Nanobody variants against 2-isopropylmalate synthase

The target is 2-isopropylmalate synthase from Schaalia cardiffensis, possibly just one domain of it. The site combines helical surface with neighbouring loops.

Target sequence: MGSIAELLGYSLTSEEPEDTHTRAQEDSDRIRETAMAAVLDETPLEPEAARANLRLVEDLDLDDLVLYAIIARIEHELHIQIPDASIGEWTTMEDLLTGVEAATR

Starting nanobody: DVQLVESGGGLVQPGGSLRLSCAASGFTNSLYTRGWFRQAPGKEREFIGAISLLTGSTMYAVSVKGRFTISRDNSKNTLYLQMNSLRPEDTAVYYCAADEGIYIPPNLEFAYWGQGTLVTVSS

This is the structural model for those sequences.
Amino acid sequence: MGSIAELLGYSLTSEEPEDTHTRAQEDSDRIRETAMAAVLDETPLEPEAARANLRLVEDLDLDDLVLYAIIARIEHELHIQIPDASIGEWTTMEDLLTGVEAATR
Amino acid sequence: DVQLVESGGGLVQPGGSLRLSCAASGFTNSLYTRGWFRQAPGKEREFIGAISLLTGSTMYAVSVKGRFTISRDNSKNTLYLQMNSLRPEDTAVYYCAADEGIYIPPNLEFAYWGQGTLVTVSS
């Protein structure tokens, strides 16, 4: 009997844990979420097709212009600077997400 | 190479509580979607809830919302299901599942599954 409710999703609330460990995890979550939002905004990728193993060039068809537009948005939102050498090593979505997080530390 | 191992099942009285654990091992770095399902004898497997490890967003089936809570400990690569206010109809084998989707998939299809842990709610 929960078909309509299941389709709508119930991610309405998460009660905050009273544990200090979660603040570091929440910061990491926000950093990765910002990076992923930038990718979704600059590409035709749909959220349901977003997978960690997608390859930036071969699967997402990113050229340098789009990639650096994504990076510029991320750098602006997070107030960071990501080294060109680091960006050059990225091949997958997971590489991008972890590389952005590493640049915040 | 991915293993998901549930634990914490057992016998509990109606109205009681139980916390299930799901330890993940192997190539799990890319498994951003984690979830819980259950299957009662003679019934179809039922979605319970899921979490995106990227956003922390959760989704719950209507039948368990407000009673069950998903949480995680990334340092131990472990997912938890806190079950409160248990009812006899919650009796089932509970399965942990994982997927490479960064967001919880609307079709609720998960690629990796554990072997299950039995929860019995009975007087």
């Amino acid at each position: 009997m929960g078909s309509i409710a299941e389709l709508l999703g119930y991610s309405l609330t998460s009660e905050e844990p009273e544990d200090t460990h979660t603040r570091a995890q929440e910061d990491s979550d926000r950093i990765r979420e910002t990076a992923m939002a930038a990718v979704l905004d600059e590409t035709p990728l749909e959220p349901e097709a977003a997978r960690a193993n997608l390859r930036l060039v071969e699967d997402l068809d990113l050229d340098d212009l789009v990639l650096y537009a994504i990076i510029a948005r991320i750098e602006h939102e997070l107030h960071i600077q990501i080294p060109d050498a680091s960006i050059g090593e990225w091949t997958t979505m997971e590489d991008l997400l972890t590389g952005v997080e590493a640049a915040t530390r | 190479d991915v293993q998901l191992v549930e634990s914490g099942g057992g016998l509990v009285q109606p109205g009681g509580s139980l916390r299930l654990s799901c330890a993940a091992s192997g190539f799990t770095n890319s498994l951003y979607t984690r979830g819980w399902f259950r299957q009662a004898p003679g019934k179809e497997r039922e979605f319970i809830g899921a979490i995106s490890l990227l956003t922390g967003s959760t989704m719950y089936a209507v039948s368990v919302k407000g009673r069950f809570t998903i949480s995680r400990d990334n340092s131990k690569n472990t997912l938890y299901l806190q079950m409160n206010s248990l009812r006899p109809e919650d009796t089932a084998v509970y399965y942990c599942a994982a997927d490479e989707g960064i967001y919880i998939p609307p079709n609720l299809e998960f690629a990796y599954w554990g072997q299950g842990t039995l929860v019995t709610v009975s007087s």

The target's helices contribute Q25, D29, R32, E33, M36, L40, P47, E48, M93, E94 and L97, and its loops add G9 to S11, T13 and A50 to N53. Numbering is sequential along each chain, with no antibody scheme.

Structures and outcomes alike are computed rather than measured, so every statement about binding is a prediction from a modelled interface. Each mutant is built on and compared with the baseline, the best design so far.

1. With Y103V in CDR3, the nanobody is expected to be a much weaker binder. The tyrosine lies against target M36, L40, P47 and A50, whereas the valine mutant cannot be placed reliably. A short, branched side chain probably cannot span this hydrophobic patch as the ring does.

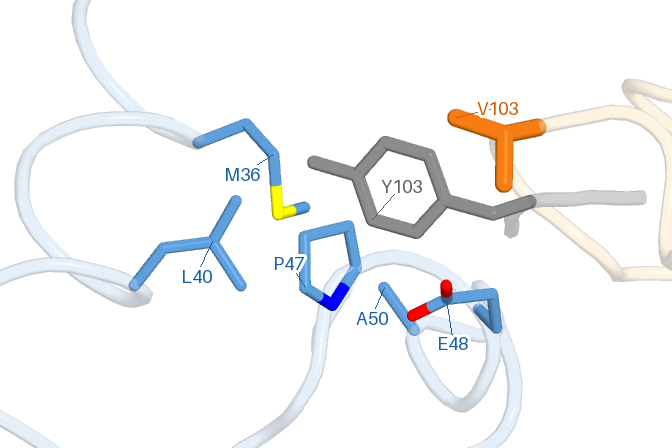
Y103V beside target M36, L40, P47 and A50, with the old side chain gray, the new one orange and target residues blue. Each close-up shows one of several predicted models, with close polar atoms joined by dashes; only those that persist from model to model count as bonds in the text.

2. L53I in CDR2 leaves predicted binding about the same. Leucine only grazes target D29, and isoleucine only grazes target R32, while binder L54 loses its packing on target M36. Position 53 seems too peripheral for this change of shape to matter much, and leucine stays.

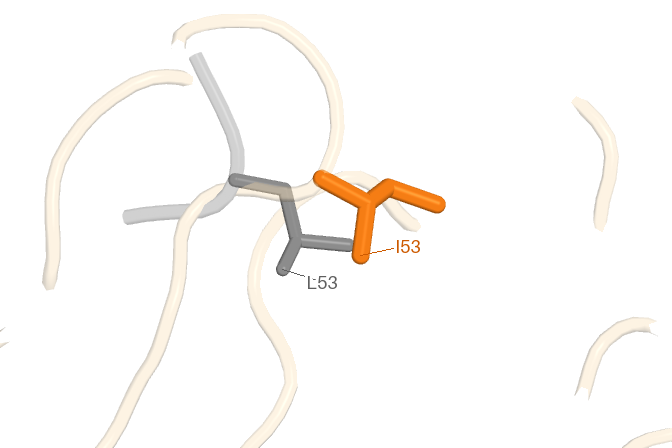
L53I, with no target residue near enough to be drawn.

3. S30G in CDR1 and G101D in CDR3 together give what is expected to be a stronger binder. S30 brushes target A52, while G30 makes a backbone hydrogen bond to target E94. G101 has only marginal contact with target A50 and R51, while D101 packs against that arginine and forms a salt bridge with it. Binder N29, K65 and N74 also gain contacts with target N53, S11 and T22, respectively. Either mutation could be responsible, and both enter the baseline.

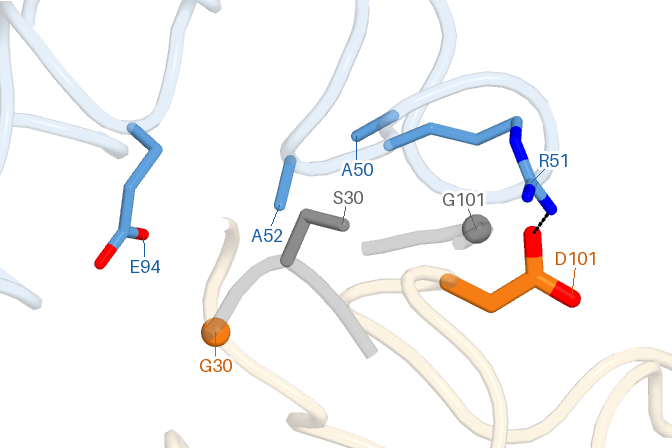
S30G and G101D with target A50, R51, A52 and E94.

4. The CDR2 mutant L54H is expected to bind far more weakly. Leucine rests against target R32, E33 and M36, and with histidine no dependable pose emerges. The methionine and the carbon stems of the charged residues likely form a greasy seat that suits a polar ring poorly.

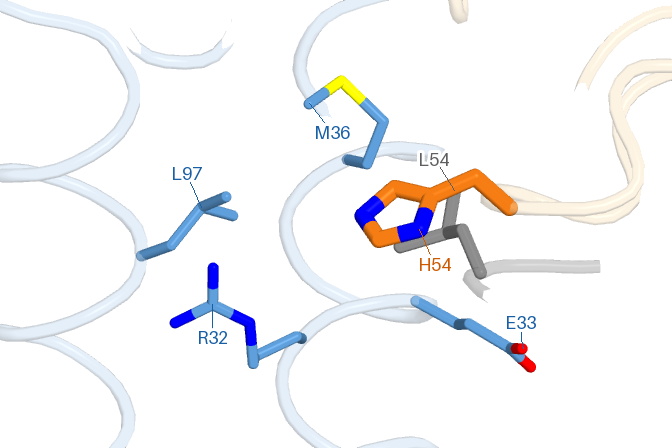
L54H with target R32, E33, M36 and L97.

5. T55K, also in CDR2, brings a large drop in predicted binding. Threonine just reaches target E33, so lysine might seem a good charge partner, yet the mutant has no reliable placement. There may be too little room for a long side chain.

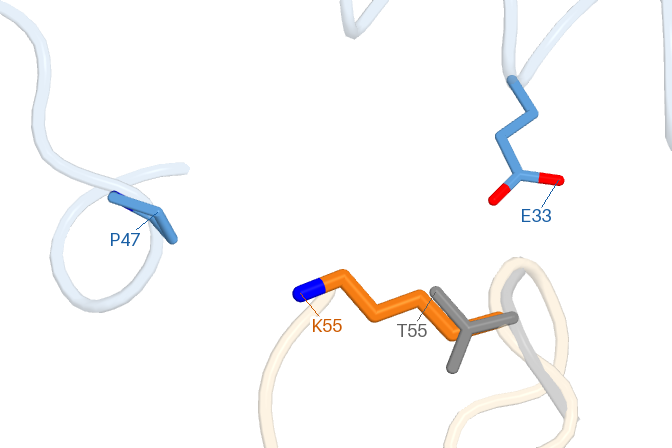
T55K overlaid on the baseline pose, with target E33 and P47.

6. T55S is expected to make a stronger binder. Serine settles against target E33, which threonine hardly contacts, although binder N74 loses its packing on target T22. Removing the methyl group plausibly lets the loop sit closer to the helix. The baseline takes on S55.

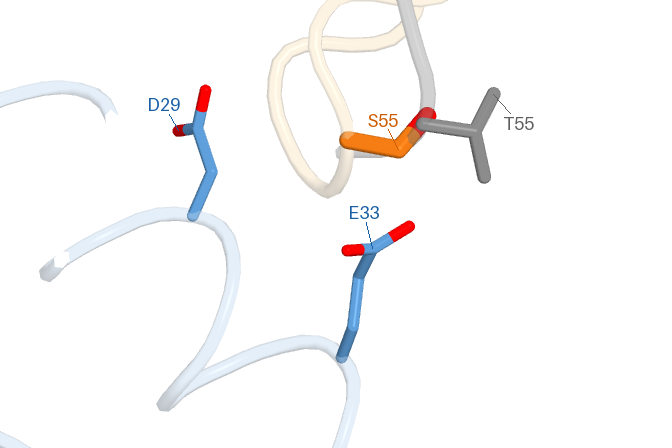
T55S with target D29 and E33.

7. Combining T58R in CDR2 with D101P yields a mutant expected to be a weaker binder. T58 skims target T13 and S14, whereas R58 forms salt bridges with target E16 and D19 and leans on target P17. P101 touches target R51 but cannot pair with its charge. Binder D99 also loses its salt bridge to that arginine, and binder A61 leaves target Y10. Proline may distort CDR3 enough to outweigh the new charge pairs, but the two mutations are not separated. Neither is kept.

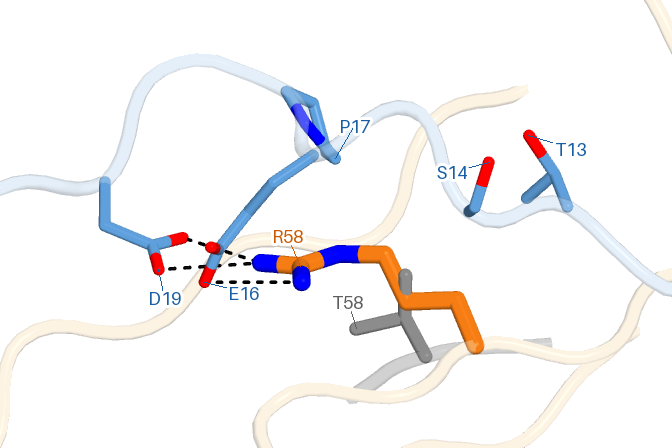
T58R with target T13, S14, E16, P17 and D19.

8. The CDR1 pair N29F and Y32H is expected to give a much weaker binder. In the baseline, N29 sits against target A52 and N53, while Y32 contacts target A52, E94 and L97 and hydrogen-bonds to the glutamate. The mutant has no trustworthy pose. Added bulk at 29, a smaller ring at 32, or both could be the cause.

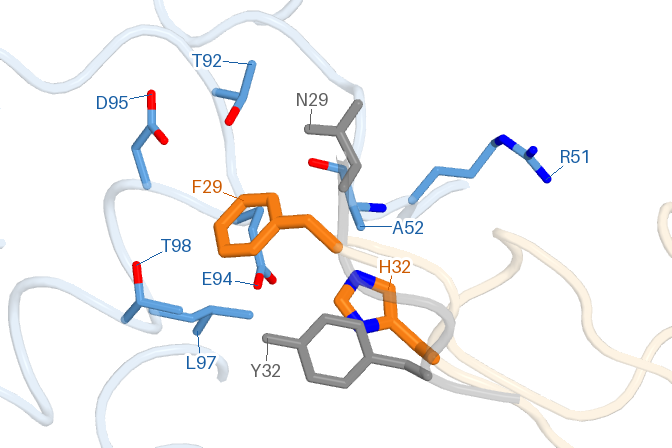
N29F and Y32H overlaid on the baseline pose, with target residues including A52, E94 and L97.

9. Predicted binding falls steeply with L54R. The leucine's fit against target R32, E33 and M36 gives way to an uncertain placement. Arginine would bring a positive charge near target R32 and, like histidine, probably fails to supply the compact nonpolar surface this spot favors.

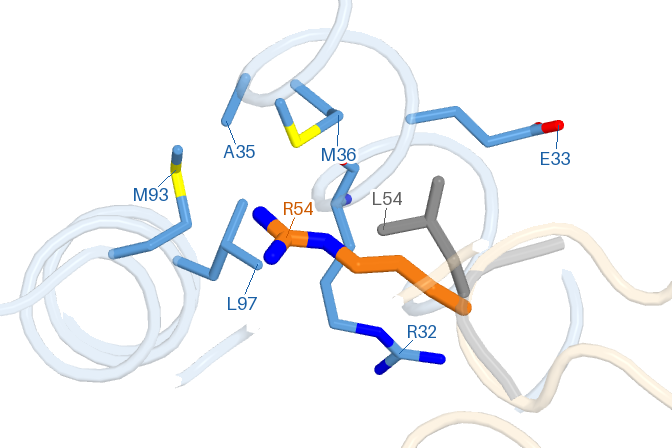
L54R overlaid on the baseline pose, with target residues including R32, E33 and M36.

10. S55R is expected to be a far weaker binder. Serine fits against target E33, but the arginine mutant finds no convincing pose. With lysine and arginine both failing and serine beating threonine, size appears to matter more here than complementary charge.

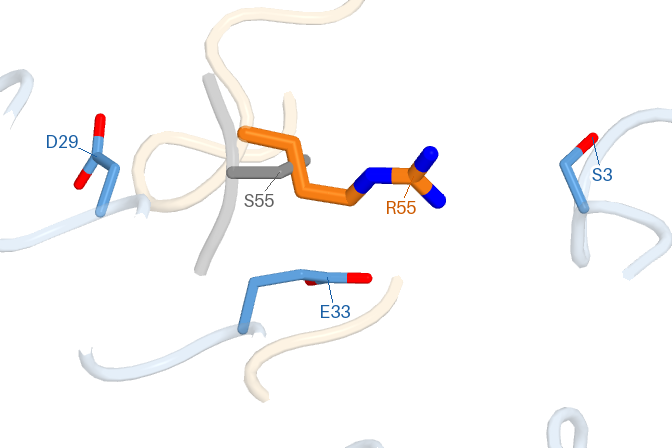
S55R with target S3, D29 and E33.

11. With M59F in CDR2 and Y103F, a much weaker binder is expected. Baseline M59 touches target L12, and Y103 covers target M36, L40, P47 and A50. Both changes look mild, yet the complex cannot be modelled with confidence. The contacts do not reveal whether the rigid ring at 59 or the missing hydroxyl at 103 is to blame.

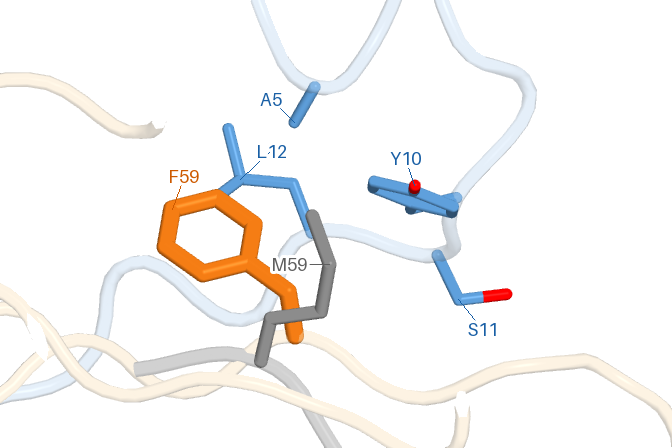
M59F with target A5, Y10, S11 and L12.

12. N29Q together with D99Q in CDR3 sharply weakens predicted binding. The pose shifts, and binder residue 29 moves from target A52 and N53 to target E94. Q99 holds no stable contact in place of the aspartate's salt bridge to target R51, and binder D101 loses its bridge too. The missing charge at 99 is a plausible cause, though N29Q may contribute.

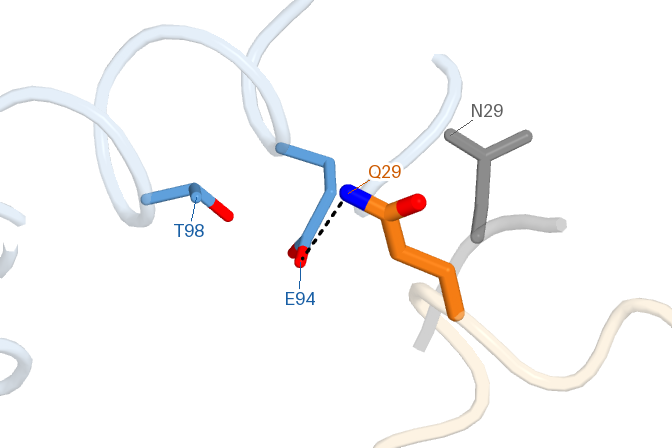
N29Q with target E94 and T98, the baseline binder overlaid on the mutant's pose.

13. The double mutant L54I and M59Y is expected to be a much weaker binder. L54 normally meets target R32, E33 and M36, and M59 meets target L12, but the mutant has no dependable pose. Isoleucine's branching may fit poorly, or position 59 may not accept a ring, as mutant 11 also allows.

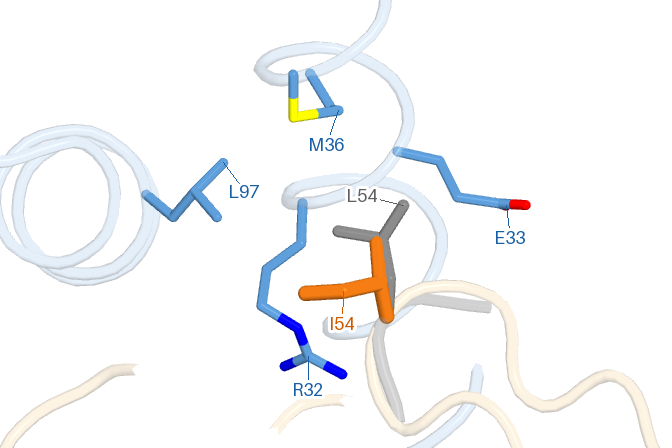
L54I overlaid on the baseline pose, with target R32, E33, M36 and L97.

14. D101A is expected to produce a stronger binder. The aspartate's salt bridge to target R51 is gone, and alanine only brushes target A50 and R51. Elsewhere, binder Y32 gains a hydrogen bond to target R32, and binder K76 no longer sits near that arginine's like charge. The benefit may therefore be indirect, with binder D99 a sufficient partner for target R51. A101 joins the baseline.

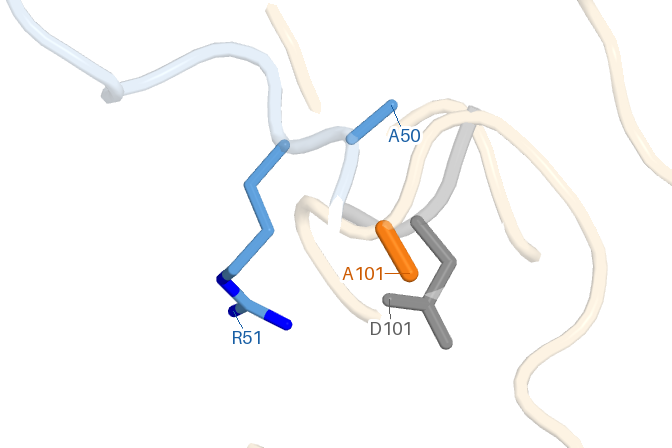
D101A with target A50 and R51.

15. For D99G, the prediction is a far weaker binder. Glycine makes no lasting target contact, so the salt bridge to target R51 disappears. The pose shifts and binder L54 comes off target M36. New contacts from binder G30 to target E94 and binder Y103 to target L8 do not compensate. This single mutation supports the inference that D99 holds the binder in register.

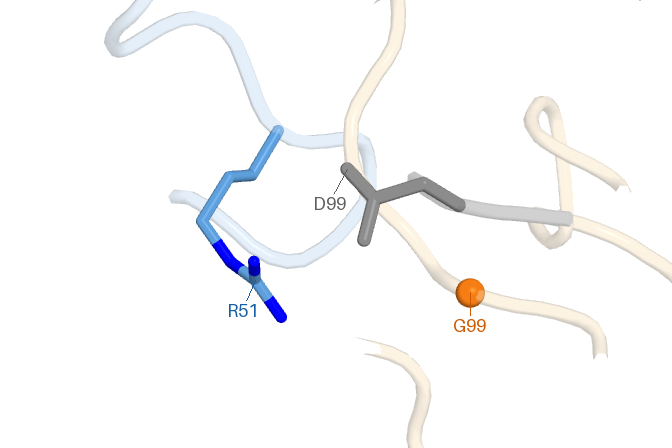
D99G with target R51.

16. On its own, Y32H is expected to be a weaker binder. Histidine keeps the hydrogen bond to target E94 but loses the one to target R32, along with the packing on target A52, E94 and L97. Tyrosine's longer reach and broader ring seem to serve both roles, and it stays.

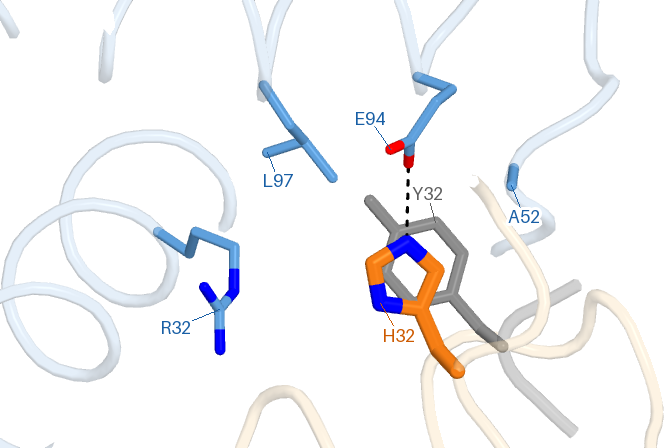
Y32H with target R32, A52, E94 and L97.

The best design overall is mutant 14, which differs from the start by S30G, T55S and G101A. It is expected to be a much stronger binder than the starting nanobody, and its interface is modelled with confidence.

Final sequence: DVQLVESGGGLVQPGGSLRLSCAASGFTNGLYTRGWFRQAPGKEREFIGAISLLSGSTMYAVSVKGRFTISRDNSKNTLYLQMNSLRPEDTAVYYCAADEAIYIPPNLEFAYWGQGTLVTVSS

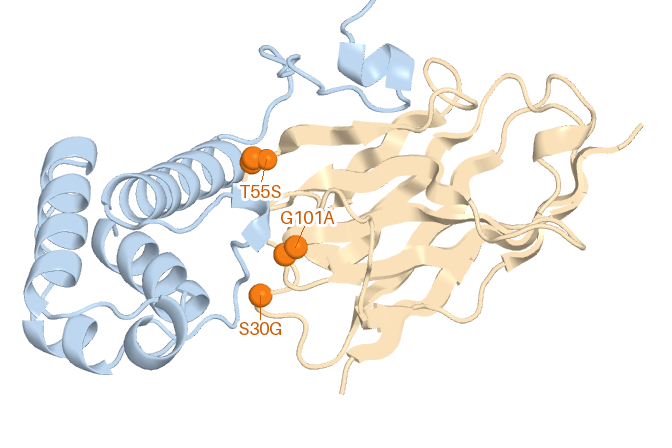
The final complex, with the target pale blue, the binder pale orange and side chains that differ from the start as orange spheres.

The predictions favor a binder built around four side chains: an acid at 99 to pair with target R51, tyrosine at 103 over target M36, L40, P47 and A50, leucine at 54 against target R32, E33 and M36, and tyrosine at 32 to combine packing with hydrogen bonds to target R32 and E94. Backbone hydrogen bonds from binder E100 and I102 to target A52 and A50, and a salt bridge from binder R72 to target D29, appear in both the starting and final models, although no mutant tests them.

Small residues are favored beside these anchors: serine at 55 and alanine at 101. Glycine at 30 is compatible, but its own contribution is not isolated. The predictions argue against long cationic side chains at 55, polar or charged ones at 54, shrinking either tyrosine and removing the charge at 99. Rings at 59 and proline at 101 are suspect, though seen only in double mutants. An added salt bridge does not by itself ensure stronger predicted binding to this target.